User: An arginine on one strand of my target faces an antibody lysine, despite their like charges. The target is a GCN5-related N-acetyltransferase from Marinomonas, and the binder is an Fv.

Target: MTPILRTTELIDIDKITALNCMSNPFPWSDRLIKESILNRVSWVLESTSNDSDDGKVVAWLVASSICGQSELELVLVDKAERRKGYAESLLLVWKQWALEHQHDELQLEVRESNNGAIRLYKKMGFEEVGRRKNYYTNDSGKEAACLMSLFLK

Starting design: VH: QVQLVESGPEMRKPGESLKISCKTSGYSLTFDNVAWVRQLPGKGLQWMGIIYPLFREARYHPSVQGHVTMSTDSSLTTAYLQWSSLKASDTGIYYCARFRPSKTSTDPRFSWGQGTLVTVSS VL: DIQLTQSPDSLAVSLGERATINCKSSQSLLSSYTQKNYLAWYQHKSGQPPKLLFFWASTRASGVSDRFSGSGSGTDFTLTIDNLQAEDVALYYCQHIGYHYGNFGQGTKLEIK

Predicted structure:
Amino acid sequence: MTPILRTTELIDIDKITALNCMSNPFPWSDRLIKESILNRVSWVLESTSNDSDDGKVVAWLVASSICGQSELELVLVDKAERRKGYAESLLLVWKQWALEHQHDELQLEVRESNNGAIRLYKKMGFEEVGRRKNYYTNDSGKEAACLMSLFLK
Amino acid sequence: QVQLVESGPEMRKPGESLKISCKTSGYSLTFDNVAWVRQLPGKGLQWMGIIYPLFREARYHPSVQGHVTMSTDSSLTTAYLQWSSLKASDTGIYYCARFRPSKTSTDPRFSWGQGTLVTVSS
Amino acid sequence: DIQLTQSPDSLAVSLGERATINCKSSQSLLSSYTQKNYLAWYQHKSGQPPKLLFFWASTRASGVSDRFSGSGSGTDFTLTIDNLQAEDVALYYCQHIGYHYGNFGQGTKLEIK
């Protein structure tokens, strides 16, 4: 079933919390999820069977916006719904929103070991602009963040 | 402001092809939808289907499945409704519309095109 | 697949009186999650696109006269037009406003008696 793409609404908090719990290796608190819905830009993909409201949120992207720059804060896709282009779809929505709202640059940070995400971001036009050593914690110690930007000009 | 502007009236013979258009503005068709609704002579409004350009997917009402094709242009500002072989029973008025329910009490973004008269006769 | 049945098929009402149009759904349109009824009402005049009157059964669309009201829940819905005016002569439709489908009732023709 084709998911419904829409701007996140506060009523989505329980379904986003479920997605976060099941599919985020570093889950956000319920408070942060609610705060993000209220104070940041975000979008959901919702899977419904027929026209029922008993579906689930299968993907969520949230970003901040300050002074013509927007930073990706989280992109989640349900583990069972991966490899369907949902993350890419949400990144396209974010890029279009940023263009419409006169942004100059999109920014993100990603674990250097996350080759899948880095490949997706490069496909979207992001370029590595730096690294921050020992930024993330992993099982074998610390790991660098890859800092990436997409220039909209 | 959301606007949907349809192509003008069409006259065709049975068996001919036809493609009518619905040009959208004031919203991003890429991340949204266009629905098609028709009114055949002496009949009420009939839902035909909806297209979701981002996922390259259209969902058709069974009464038109296999008979019409819904599509969009490469710039994703225009939606199309297309017949490869028209029937006389296709004569009617065809509306495009934005069909997107909100889950909360904010403005529901229902907007309609002006309608396209399609006449199919020998 | 949700089916909508309107009653009556046609209706004649004197100017200044009340017109009542009913819509019955084959399945409940009330979401237990949102507490909204996913039903819309339209007015359709010849030569014009349909005009949205109500969504979520009872929420008035912008620019719709206070003489119109929408009510009901679940499977039974009502459109009421008080103080009928000549400009209210039209076809009226209920519609299920689902995510992927928007089936219409068969329509009700309203005329001045």

How should I read the comparisons?

Model: Every structure and binding outcome here is a computed prediction, and none comes from an assay. Each variant is built on and compared with the incumbent, the best design so far. H: and L: mark the heavy and light chains, while target residues carry no prefix. Numbering is sequential along each chain, making your pair Arg6 and H:Lys103.

User: H:Glu57 hydrogen-bonds to Thr2. What does H:E57Q do?

Model: It scores far below the incumbent, with no reliable pose. The threonine hydroxyl may prefer a charged acceptor to a neutral amide.

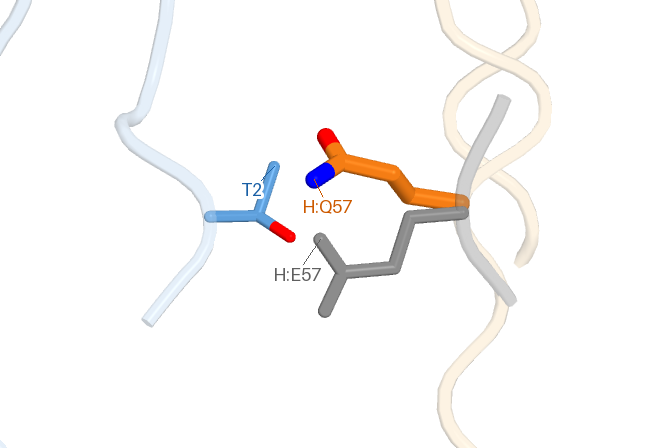
H:E57Q overlaid on the earlier pose, with the old side chain gray, the new one orange and target Thr2 blue. Throughout, dashed lines are the polar contacts of just the one model drawn; some don't hold up in repeat predictions, and the text doesn't count them.

User: H:Leu54 touches Ser89, while L:Tyr99 meets Ile4, Thr48 and Asp51. What about H:L54G with L:Y99R?

Model: The pair scores far below the incumbent, and its placement is uncertain. Both edits sacrifice nonpolar surface, so either could be responsible.

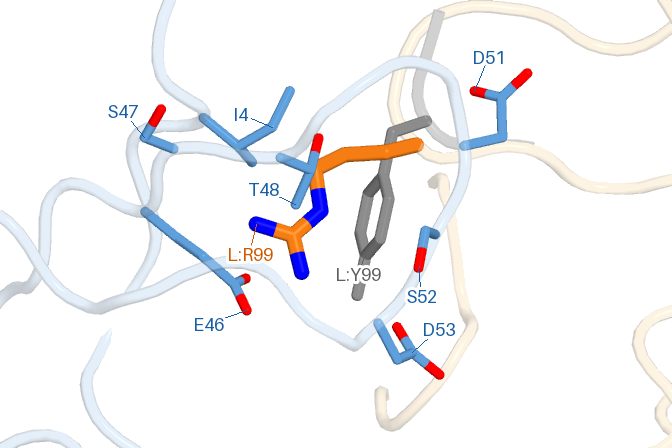
L:Y99R overlaid on the earlier pose, near Ile4, Thr48 and Asp51.

User: H:Pro101 has no steady target contact, and L:Thr34 touches Ile11. How do H:P101F and L:T34S fare?

Model: This variant scores far above the incumbent and replaces it. H:Phe101 lies against Ile4 and Arg6, and L:Ser34 hydrogen-bonds to Asp53. Elsewhere, H:Thr30 reaches Val93 and Gln96, while H:Phe31 trades Leu92 for Trp97. Added packing and polar pairing may both help, but neither edit can be credited alone.

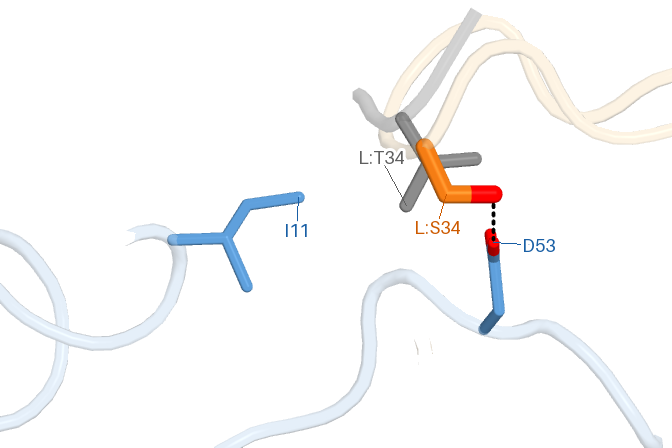
L:T34S with target Ile11 and Asp53.

User: H:Phe31 now touches Trp43, Val93, Gln96 and Trp97. H:Phe55 sits among Thr2, Pro3, Leu45, Tyr86 and Ser89. What happens with H:F31I and H:F55L?

Model: Together they score far below the incumbent, and no dependable pose emerges. Both replacements are hydrophobic, suggesting that at least one site needs a ring's size or flatness.

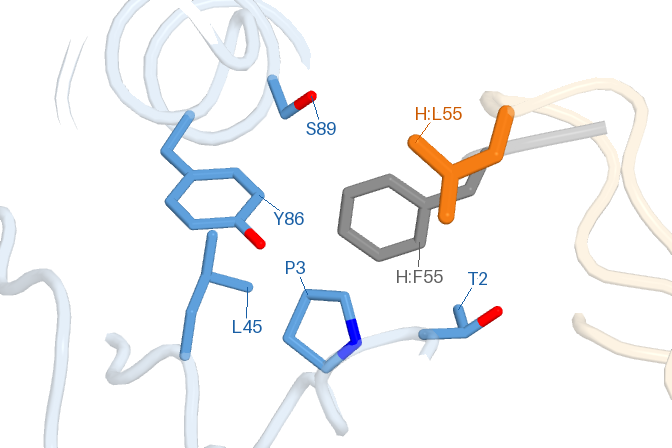
H:F55L overlaid on the earlier pose, among Pro3, Leu45 and Tyr86.

User: And H:T30L, where the CDR-H1 threonine rests against Val93 and Gln96?

Model: It scores above the incumbent and is carried forward. Leucine keeps both contacts and adds Leu92, so a longer nonpolar side chain probably suits this hydrophobic helix face.

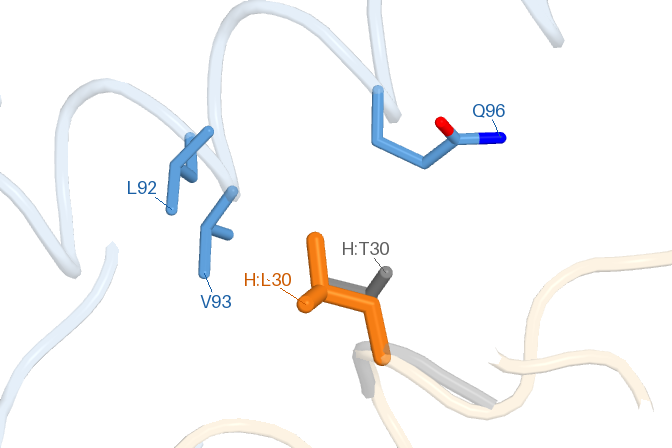
H:T30L beside Leu92, Val93 and Gln96.

User: Suppose H:L30R replaces that leucine, alongside L:Y101F, whose tyrosine touches Asn50 and Asp51?

Model: That combination scores far below the incumbent and cannot be placed with confidence. A charge beside Leu92 and Val93 is plausibly costly, though the missing tyrosine hydroxyl could also matter.

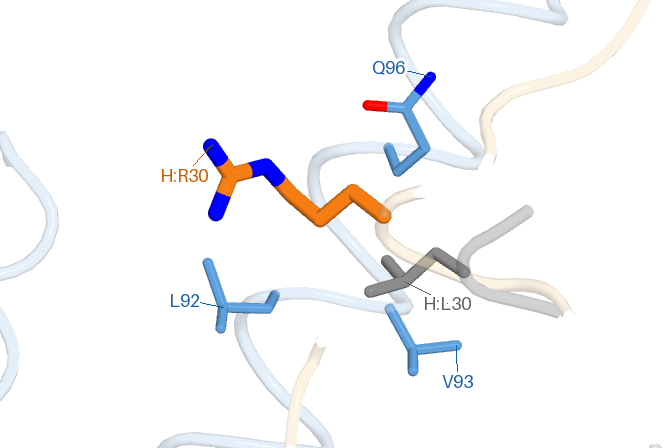
H:L30R overlaid on the earlier pose, beside Leu92, Val93 and Gln96.

User: In CDR-H3, H:Phe101 covers Ile4 and Arg6. What about H:F101L?

Model: It scores about level with the incumbent, so phenylalanine stays. Leucine only grazes Arg6. L:His96 gains a hydrogen bond to Asp51, while L:His100 loses one to the Thr48 backbone. The ring itself appears dispensable.

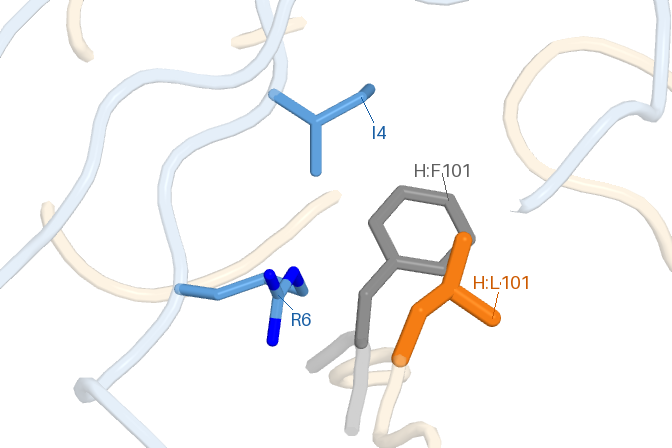
H:F101L with Ile4 and Arg6.

User: H:Phe31 contacts Val93, Gln96 and Trp97, and H:Arg59 leans on Met1. How does H:F31L with H:R59H compare?

Model: It scores far below the incumbent. H:Leu31 touches Leu5, Val93 and Gln96 but misses Trp97, while H:His59 leaves Met1 to hydrogen-bond with Thr2. L:His100 also loses its Thr48 bond. Lost aromatic packing may contribute, but the edits' effects cannot be separated.

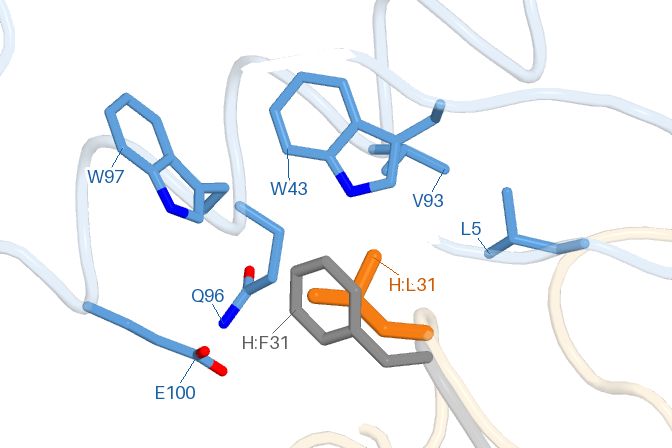
H:F31L among Leu5, Val93, Gln96 and Trp97.

User: Besides bonding to the Thr48 backbone, L:His100 touches Met1 and Ile4. What does L:H100N give?

Model: The variant scores below the incumbent. Asparagine merely brushes Met1, Thr48, Asn50 and Asp51, probably because it is too small to combine packing and hydrogen bonding as the imidazole does.

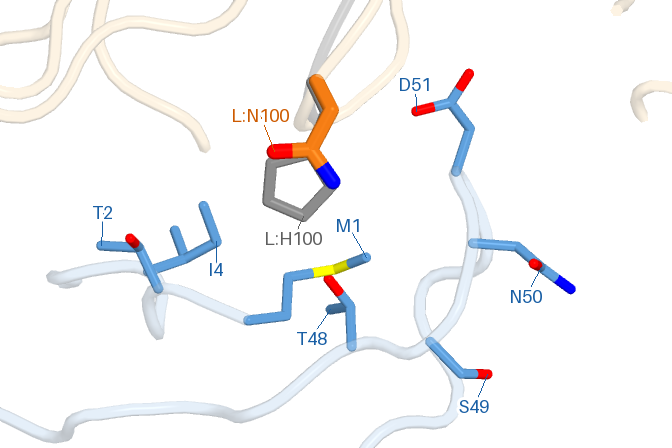
L:H100N near Met1, Ile4 and Thr48.

User: What about L:Y101T, where the CDR-L3 tyrosine lies against Asn50 and Asp51?

Model: Scoring above the incumbent, it takes over. Threonine makes no steady target contact, but hydrogen bonds appear from L:Tyr33 to Asp12, L:Tyr38 to Asp54 and L:His96 to Asp53. H:Lys103 is no longer close to the like-charged Lys15, although L:His100 loses its bond to the Thr48 backbone. Removing bulk may let the light chain settle against the target's acidic loop.

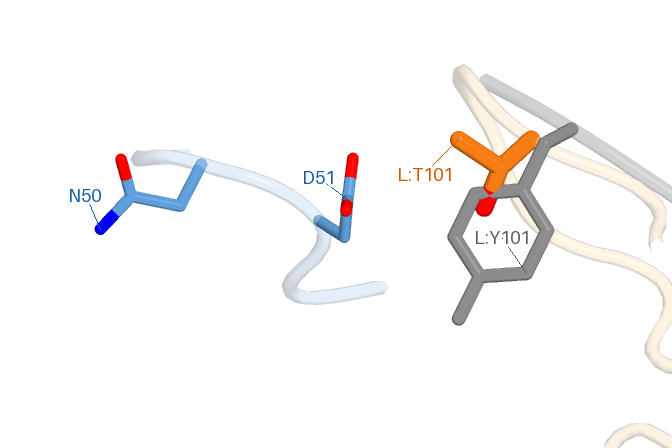
L:Y101T with Asn50 and Asp51.

User: H:Phe55 still sits by Pro3, Leu45 and Tyr86, and L:Gly98 skims Asp53. How do H:F55I and L:G98Q do?

Model: They score far below the incumbent, leaving no trustworthy pose. Isoleucine may fit the ring's space poorly, or glutamine may crowd the acidic loop.

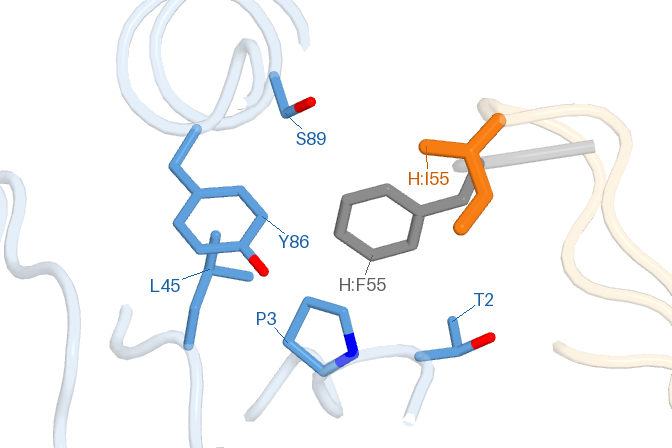
H:F55I overlaid on the earlier pose, among Pro3, Leu45 and Tyr86.

User: In CDR-H2, H:Leu54 now touches Leu5, Ser89 and Val93. What follows from H:L54Y?

Model: The result scores far below the incumbent. Tyrosine retains Leu5 and Val93 but loses Ser89, and the antibody adopts a different pose. The space between strand and helix seems too tight for it.

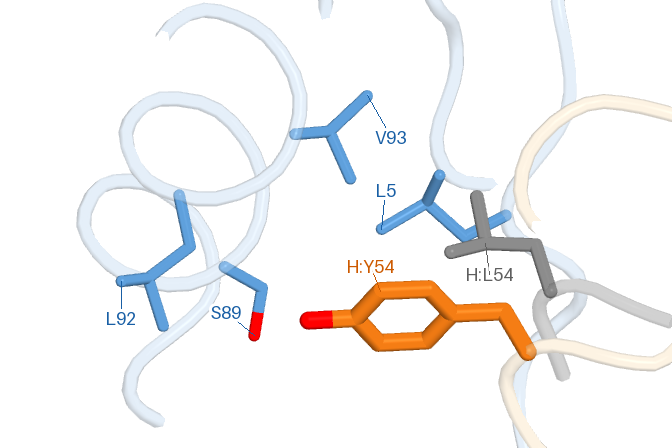
H:L54Y near Leu5, Ser89 and Val93, with the old binder overlaid on the new pose.

User: H:Lys103 lies against Arg6 and Ile11, forms salt bridges with Glu46 and Asp54, and hydrogen-bonds to Glu9 and Asp53. H:Phe31 still meets Val93, Gln96 and Trp97. What do H:F31K and H:K103Y give?

Model: With both edits, the design scores far below the incumbent, and its pose is unresolved. Tyrosine removes the like charge beside Arg6 but cannot form either salt bridge, while H:Lys31 brings a charge to a largely nonpolar patch. Either change could explain the drop.

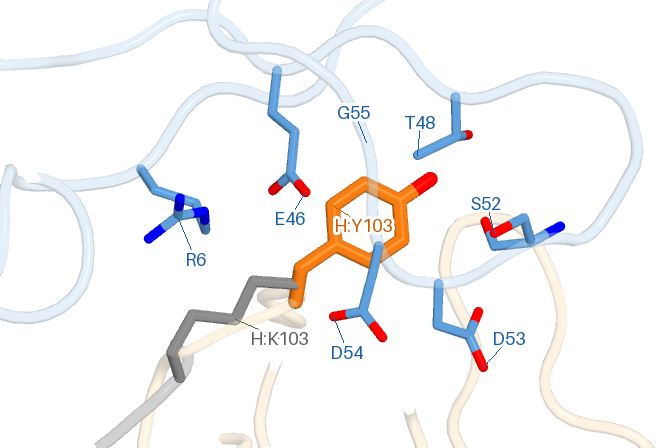
H:K103Y overlaid on the earlier pose, near Arg6, Glu46, Asp53 and Asp54.

User: L:Ser34 now makes only glancing contact with Ile11. And L:S34H?

Model: This edit scores far below the incumbent. Histidine reaches Arg6 and L:His100 gains Thr2, but H:Tyr52 and H:Phe101 lose Ile4, and H:Phe55 loses Ser89. The added bulk probably nudges the heavy chain out of place.

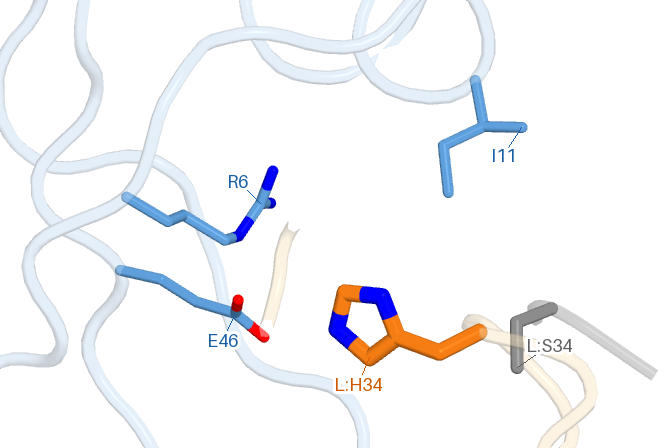
L:S34H with target Arg6, Ile11 and Glu46.

User: Which design comes out best overall?

Model: The one carrying H:T30L, H:P101F, L:T34S and L:Y101T. It scores far above the starting design, and its interface is predicted with confidence.

Final design: VH: QVQLVESGPEMRKPGESLKISCKTSGYSLLFDNVAWVRQLPGKGLQWMGIIYPLFREARYHPSVQGHVTMSTDSSLTTAYLQWSSLKASDTGIYYCARFRFSKTSTDPRFSWGQGTLVTVSS VL: DIQLTQSPDSLAVSLGERATINCKSSQSLLSSYSQKNYLAWYQHKSGQPPKLLFFWASTRASGVSDRFSGSGSGTDFTLTIDNLQAEDVALYYCQHIGYHTGNFGQGTKLEIK

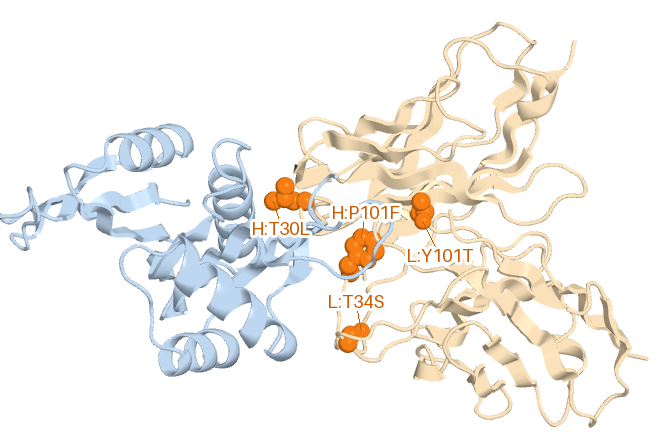
The whole final complex, with the target pale blue, the binder pale orange and the side chains that differ from the start as orange spheres.

User: So what does this target want from a binder?

Model: The predictions favor nonpolar heavy-chain side chains against the target's N-terminal stretch and the helix bearing Val93. That means leucine at H:30 and H:54, and probably rings at H:31, beside Trp97, and H:55, among Pro3, Leu45 and Tyr86, although the evidence for those rings comes only from paired edits. At the edge of this patch, Thr2 appears to want the carboxylate of H:Glu57. Near Ile4 and Arg6, H:101 accepts either phenylalanine or leucine.

The acidic side of the site is modelled with polar partners. H:Lys103 pairs with Glu46 and Asp54, which plausibly offsets its closeness to Arg6. L:Tyr33, L:Tyr38, L:His96 and L:Tyr99 hydrogen-bond to Asp12, Asp54, Asp53 and Glu46, respectively. L:His100 combines packing against Met1 and Ile4 with a hydrogen bond to Thr48. Small hydroxyl side chains are favored at L:34 and L:101, perhaps because they leave their neighbours room to engage.

The predictions argue against neutralizing H:Glu57, shrinking L:His100, or putting a ring at H:54 or L:34. Less certainly, since these changes come in pairs, they also disfavor positive charge at H:30 or H:31 and the loss of the lysine at H:103.